The target was a cobalamin B12-binding domain protein from Pseudobacteroides, possibly one domain of a longer chain. The starting design was a 69-residue helical minibinder.

Target sequence: MNKFYEEFLKHLENEERYACLDYAVSKLSTGELDVVTLYEEIVGPALNSIECNLEDKSLCIWREHVRSSIVRTVIENCYTYVIKEQAEKRIREAAGIAVVICPDGEYHEIGARIVADFFTICGFDTTFVGSSTPKEEFINILEYLKPDFIAVSVTNYYNLVSAHKTIKDIRTRYKGNLKILAGGNAFSKNPNAYKEMGADKYVRTFDEIRDYIGGGR

Starting binder sequence: MSELREKALNELREFMKKNGVDDELIKEVIDDIDKMYPDDEDLEFFIQMFGGYDPDDFLDDYKYQFKKN

Predicted complex (target, then binder):
Amino acid sequence: MNKFYEEFLKHLENEERYACLDYAVSKLSTGELDVVTLYEEIVGPALNSIECNLEDKSLCIWREHVRSSIVRTVIENCYTYVIKEQAEKRIREAAGIAVVICPDGEYHEIGARIVADFFTICGFDTTFVGSSTPKEEFINILEYLKPDFIAVSVTNYYNLVSAHKTIKDIRTRYKGNLKILAGGNAFSKNPNAYKEMGADKYVRTFDEIRDYIGGGR
Amino acid sequence: MSELREKALNELREFMKKNGVDDELIKEVIDDIDKMYPDDEDLEFFIQMFGGYDPDDFLDDYKYQFKKN
């Protein structure tokens, strides 16, 4: 496992988009890695581990954007393998509907994209709704889809307010049965914040998602 | 500006003062956060969620969110 992580990390640190993509897809195609392992042990940790030691912090922010863009490219090119892994794992026989959202102000949406693929691997028909969806349209979308689960991915602590308002709107205006899961780096230093936001559960990993959807019935 | 809103902003000011942030930066942060959360309930929720937050992480996240050096 360290070998895969270290090799991918070298490509990401050097901001080598094609090499990152080729490496990840190669390991998936040979079966050396599955999508869950690639996301949780390789791609996510590599992106989160890179520190910026530059004196100019705005240059650090720019490099983070580039590396996040590369990781998004990798994730978006994994979809065929997400579907293959769903079929291989057979976690749920009766697929449900899941919606994954980011609050307003989330820029890269990497966490939300990962969670959407995890729900898909678990057997769900998953809709990823980006951070810019107007509130009025979102409630109508929920009434149309009638999802079993919503996952709210919040990366930046400053977006917890927007996420809270979204959850409050859902709880007030949507009448169907629904479980709301919260996740993302914004909760890492305050895991209990999900309760204050009105979510039903805080999840960090694929296994926690899998266990909650299986245990919650 | 409501009395509850000013109390919340003062809690944030005191948080930064206790952690050695200079007055000019405190003023800048307060102005930016005040503008970011015009609704009093939203501001109070934001301040409540960050009450135990690590000061260094708070300022790093602020600089990232508002694209500061």
């Amino acid at each position: 496992m360290n070998k895969f992580y270290e090799e991918f990390l070298k490509h990401l640190e050097n901001e080598e988009r094609y090499a990152c993509l080729d490496y990840a897809v190669s390991k998936l195609s040979t079966g050396e890695l599955d999508v869950v392992t690639l996301y949780e042990e390789i791609v996510g940790p590599a992106l989160n581990s890179i520190e910026c030691n530059l004196e100019d912090k705005s240059l650090c922010i720019w490099r983070e954007h580039v590396r996040s863009s590369i990781v998004r490219t990798v994730i978006e090119n994994c979809y065929t393998y997400v579907i293959k892994e769903q079929a291989e794992k057979r976690i749920r026989e009766a697929a449900g509907i899941a919606v994954v959202i980011c609050p307003d102000g989330e820029y890269h949406e990497i966490g939300a994209r990962i969670v959407a693929d995890f729900f898909t691997i678990c057997g769900f028909d998953t809709t990823f709704v980006g951070s810019s969806t107007p509130k009025e349209e979102f409630i109508n979308i929920l009434e149309y889809l009638k999802p079993d689960f919503i996952a709210v991915s919040v990366t930046n602590y400053y977006n917890l307010v927007s996420a809270h308002k979204t959850i409050k709107d859902i709880r007030t205006r949507y009448k169907g049965n629904l479980k709301i899961l919260a996740g993302g780096n914004a909760f890492s230093k305050n895991p209990n914040a999900y309760k204050e936001m009105g979510a039903d559960k805080y999840v960090r990993t694929f296994d926690e998602i899998r266990d909650y959807i299986g245990g919650g019935r | 500006m409501s009395e509850l809103r000013e109390k919340a902003l003062n809690e944030l000011r005191e948080f930064m003062k206790k952690n050695g942030v200079d007055d000019e930066l405190i003023k800048e942060v307060i102005d930016d956060i005040d503008k970011m959360y015009p609704d009093d309930e939203d501001l109070e929720f934001f301040i409540q969620m960050f009450g135990g937050y690590d000061p260094d992480d708070f300022l790093d996240d602020y600089k990232y969110q508002f694209k500061k050096n």

The site centered on the target's Y157, Y158 and V161, with the lysines K165, K168 and K189 around them and I61 on another helix. The binder covered it mainly with helices 3 and 4. All structures and effects came from computer models, not from measurements. Each variant was compared with the template, the best design up to that point.

## Variant 1: F45A/Y64F

F45A/Y64F was predicted to be deleterious. Binder F45 had rested on target V161, H164 and E196, and binder Y64 on target I61, but the variant could not be placed reliably on the target. Removing a whole ring at 45 was a plausible cause, though the two mutations were not separated.

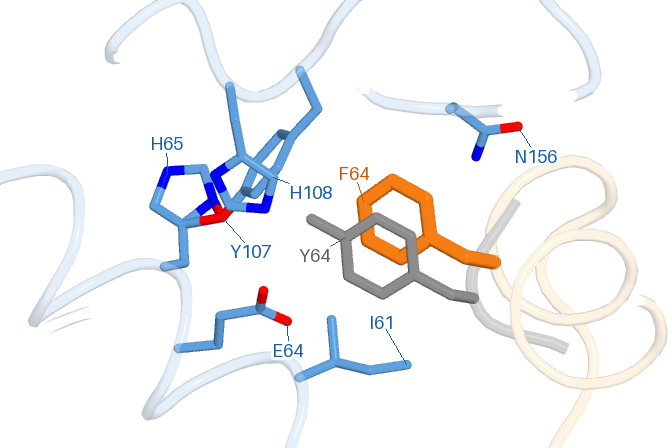
Y64F near target I61, E64 and H65, with the old side chain in gray, the new one in orange and target residues in blue. These views use one predicted model apiece and draw its polar contacts as dashes; the text goes by what most predictions agree on, which may be fewer bonds.

## Variant 2: K63Y

K63Y raised predicted affinity and became the template. Both lysine and tyrosine only grazed target I61 from helix 4. The gains lay elsewhere, suggesting an indirect effect: binder F45 reached target M197, binder F66 met target Y158, and binder D61 made a backbone hydrogen bond with target N156.

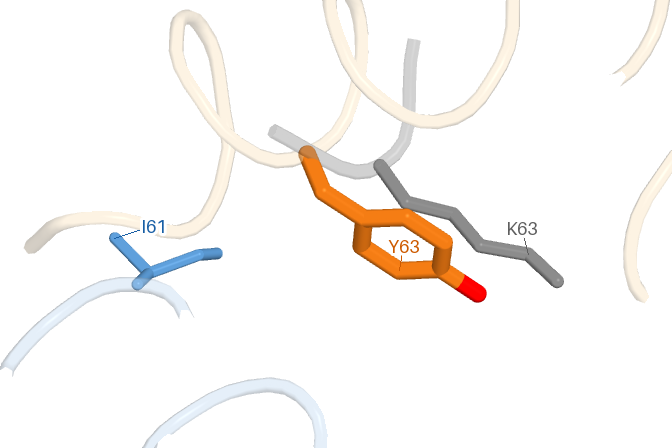
K63Y beside target I61.

## Variant 3: F58Y

F58Y was predicted to be harmful. This helix 4 ring moved from target Y158 to Y157. Binder D60 gained a salt bridge to target K57, while binder Y64 lost contact with target Y107. The added hydroxyl may have fitted poorly beside the two target tyrosines.

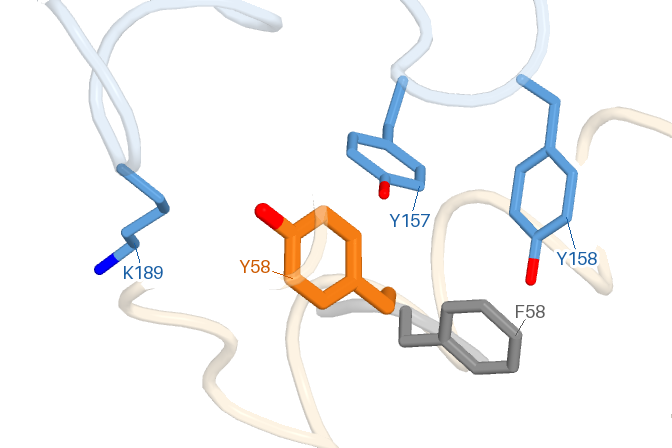
F58Y with target Y157, Y158 and K189.

## Variant 4: Y37G/Y63M

Predicted affinity was much lower with Y37G/Y63M, and no trustworthy binding pose emerged. Binder loop residue Y37 had covered target V161 and hydrogen-bonded to the backbone of target Y158, whereas Y63 had been peripheral. Glycine removes that cover and loosens a loop, making it the likelier but unproven cause.

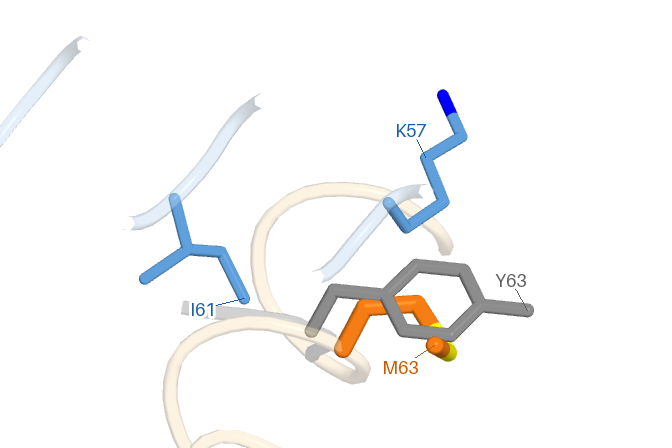
Y63M near target K57 and I61.

## Variant 5: M49G/F58Y

M49G/F58Y lowered predicted affinity. In helix 3, glycine kept the backbone hydrogen bond to target Y157 but gave up methionine's packing against target Y157, A193 and E196. Binder Y58 touched both target tyrosines and hydrogen-bonded to Y158. Since F58Y was already unfavorable alone, the loss could not be assigned to glycine.

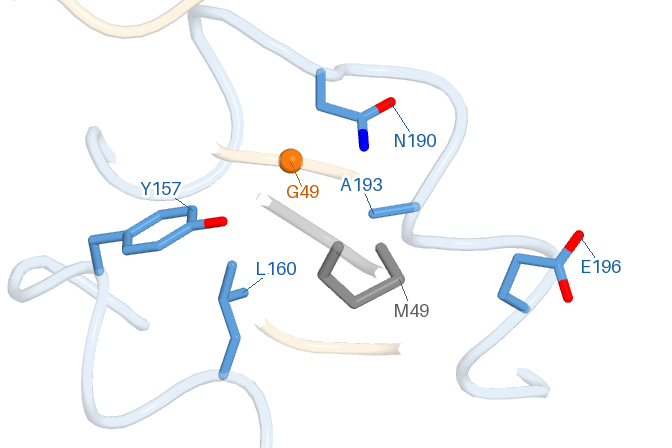
M49G with target Y157, A193 and E196.

## Variant 6: Y37W/F46R

Y37W/F46R was predicted to be strongly deleterious, leaving the binder's placement uncertain. Binder F46, in helix 3, had lain against target Y157, Y158 and V161, with Y37 also on that valine. A charged arginine could suit this largely nonpolar patch badly, and tryptophan could crowd it, but neither was tried alone.

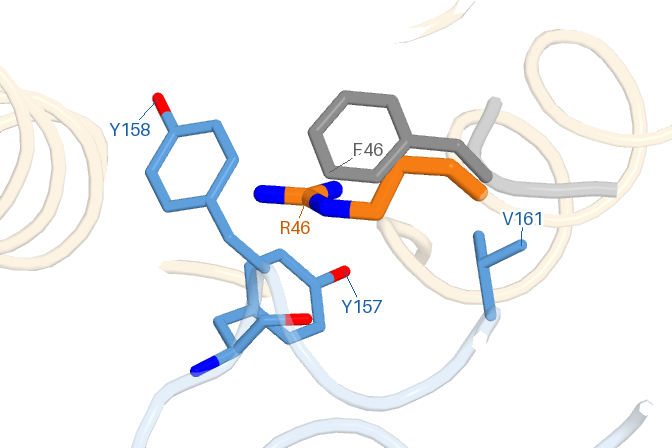
F46R against target Y157, Y158 and V161.

## Variant 7: Y64D/K68N/N69Q

Y64D/K68N/N69Q was predicted to be beneficial and was carried forward. Binder position 64 traded packing on target E64, H65 and Y107 for a hydrogen bond to H65. In the binder's tail, N68 settled against target I61 and H65, where lysine had made only glancing contacts, and Q69 brushed target Y107. Small polar groups may have suited this edge, though credit belonged to the set.

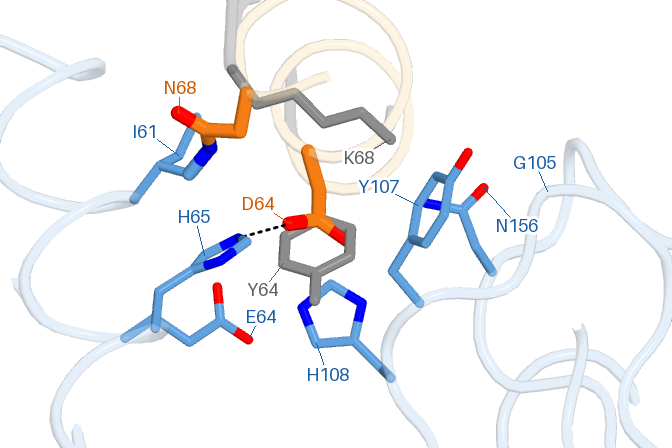
Y64D and K68N near target I61, E64, H65 and Y107.

## Variant 8: F58Y

On the new template, F58Y again gave lower predicted affinity. Phenylalanine had sat firmly against target Y158, while tyrosine hardly reached it. The contacts differed in each F58Y variant but the outcome did not, suggesting that the hydroxyl was hard to accommodate.

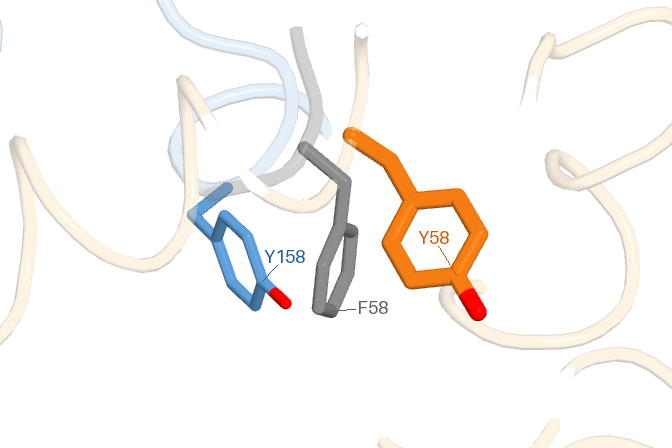
F58Y beside target Y158.

## Variant 9: Y62H

The prediction for Y62H was deleterious. Both rings leaned on target Y158 from helix 4, and binder Y37 gained contact with it too, so the contacts did not explain the loss. The smaller, more polar histidine may have covered the tyrosine less well.

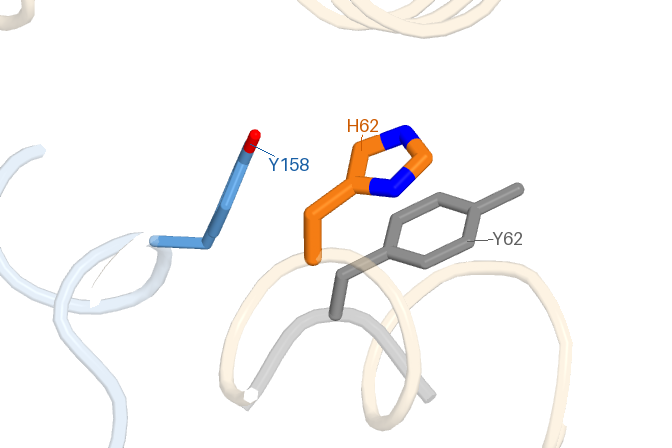
Y62H against target Y158.

## Variant 10: M49G/Y62H/Q65K

M49G/Y62H/Q65K was predicted to be neutral and was not kept. Binder G49 again retained only its backbone bond to target Y157. Binder H62 and K65 stayed on target Y158, and the lysine added a hydrogen bond to target N159. Binder F45 and Y63 gained contacts, while D42 lost its packing on target K165. Because Y62H alone was unfavorable, the other two mutations together apparently offset it.

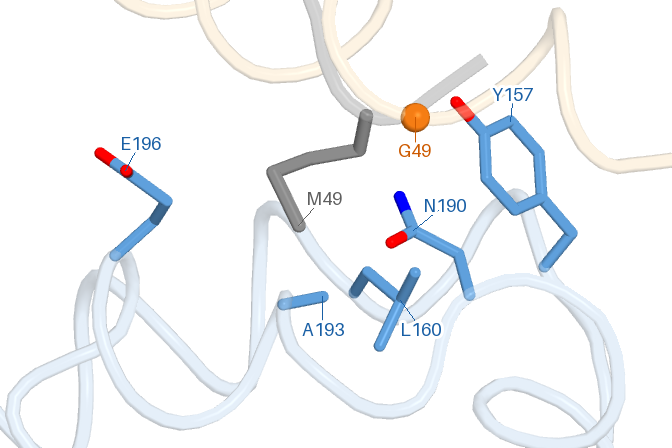
M49G near target Y157, L160, A193 and E196.

## Variant 11: Q48K

Q48K left predicted affinity about the same, and the template stood. In helix 3, glutamine's hydrogen bond to target E196 gave way to packing and a salt bridge. Exposed charge pairs often gain little because they compete with water, which may have applied here.

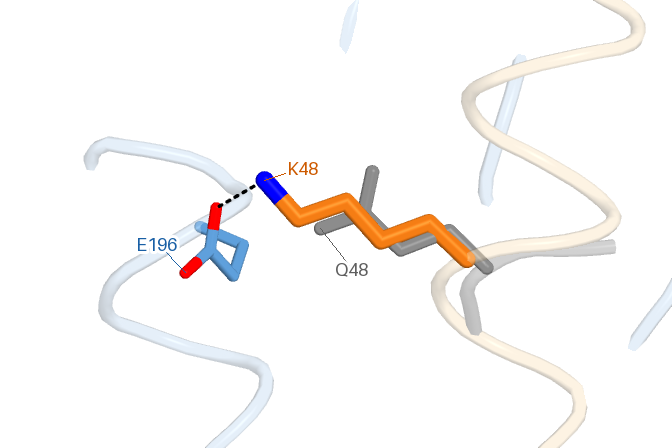
Q48K beside target E196.

## Variant 12: Y37F/F50L/Y53I

Predicted affinity was higher with Y37F/F50L/Y53I, which became the template. Binder F37 still covered target V161 but lost the hydrogen bond to target Y158. Binder L50 and loop residue I53 both stayed against target Y157, although 53 let go of target K189. Binder F58 gained a backbone hydrogen bond with target Y158. The smaller side chains may together have allowed closer seating.

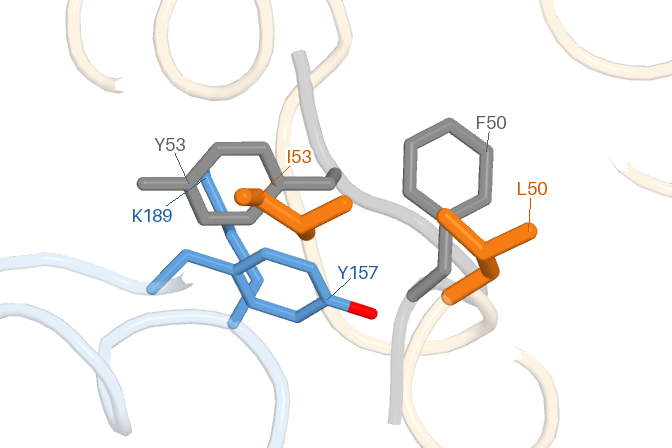
Y53I and F50L with target Y157 and K189.

## Variant 13: L50Y

L50Y was predicted to be harmful. Like leucine, tyrosine lay against target Y157 and kept the backbone bond to it, but binder F58 lost its new bond with target Y158. A bulky ring at the end of helix 3 may have undone the closer fit.

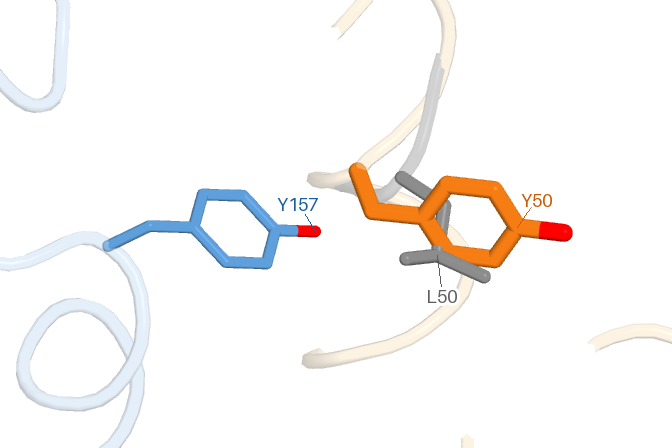
L50Y against target Y157.

## Variant 14: M49G/G52S

M49G/G52S was predicted to be helpful and was adopted. Binder position 49 lost its packing against target Y157, L160 and E196, while S52 touched and hydrogen-bonded to target N190, which glycine had only skimmed. Binder Q48 lost its bond to target E196, and L50 its packing on target Y157. Removing methionine might have let serine approach, but the contacts explained the gain only partly.

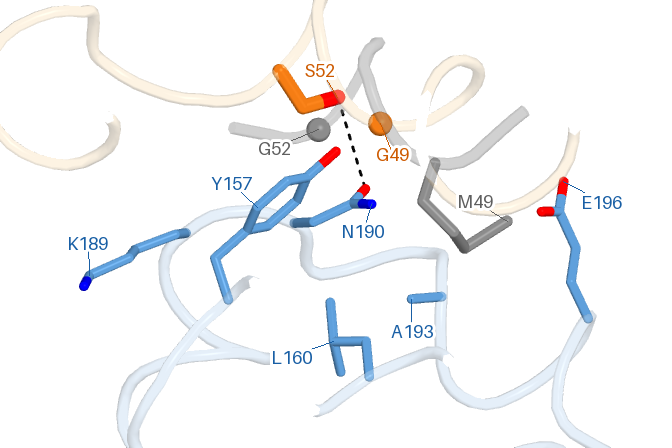
M49G and G52S near target Y157, N190 and E196.

## Variant 15: Q48K

Retried here, Q48K was predicted to be harmless but no better, and was left out. Both side chains now scarcely reached target E196, consistent with a position that contributed little.

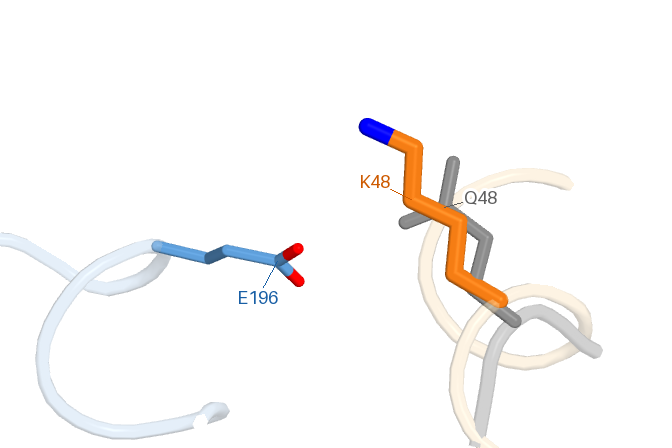
Q48K near target E196.

## Variant 16: F46H/Q65K

F46H/Q65K increased predicted affinity and was kept. Binder H46 held the backbone bond to target Y157 and the packing on both tyrosines, but left target V161. Binder K65 stayed on target Y158 and again hydrogen-bonded to target N159. Binder M36, L50 and S52 each lost a contact. The lysine's bond was a plausible source of the gain, although Q65K was never tested alone.

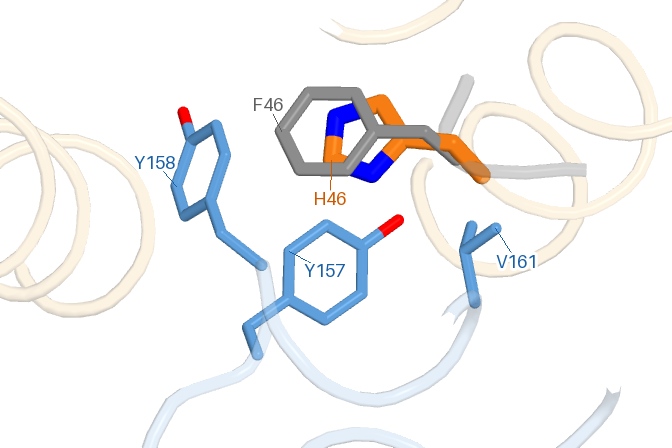
F46H with target Y157, Y158 and V161.

## Final design

Variant 16 was the best design overall, with a confidently modelled interface and much higher predicted affinity than the start. It carried Y37F/F46H/M49G/F50L/G52S/Y53I/K63Y/Y64D/Q65K/K68N/N69Q.

Final binder sequence: MSELREKALNELREFMKKNGVDDELIKEVIDDIDKMFPDDEDLEFHIQGLGSIDPDDFLDDYYDKFKNQ

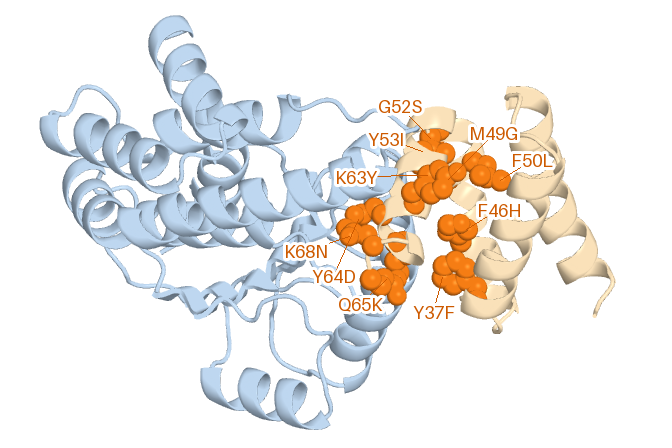
The final complex, with the target in pale blue, the binder in pale orange and side chains that differ from the start as orange spheres.

The predictions favored surrounding target Y157 and Y158 with rings at binder positions 46, 58, 62 and 66, supported by I33, I53 and backbone hydrogen bonds. Phenylalanine was preferred at 58 and tyrosine at 62, while histidine was accepted at 46. Binder F37 and F45 covered target V161. Within combined mutations, aliphatic residues were favored at 50 and 53, and small ones at 49 and 52.

Around this core, the models favored polar partners: binder D42, D60 and D61 for target K165, K57 and K189, and binder D64 and K65 for target N156 and N159. Tyrosine beat lysine at binder position 63, whereas lysine at 48 added nothing. The mutations to avoid were F58Y, L50Y and Y62H on its own, along with the pairs that stripped or greatly altered the binder's rings at 37, 45 and 46.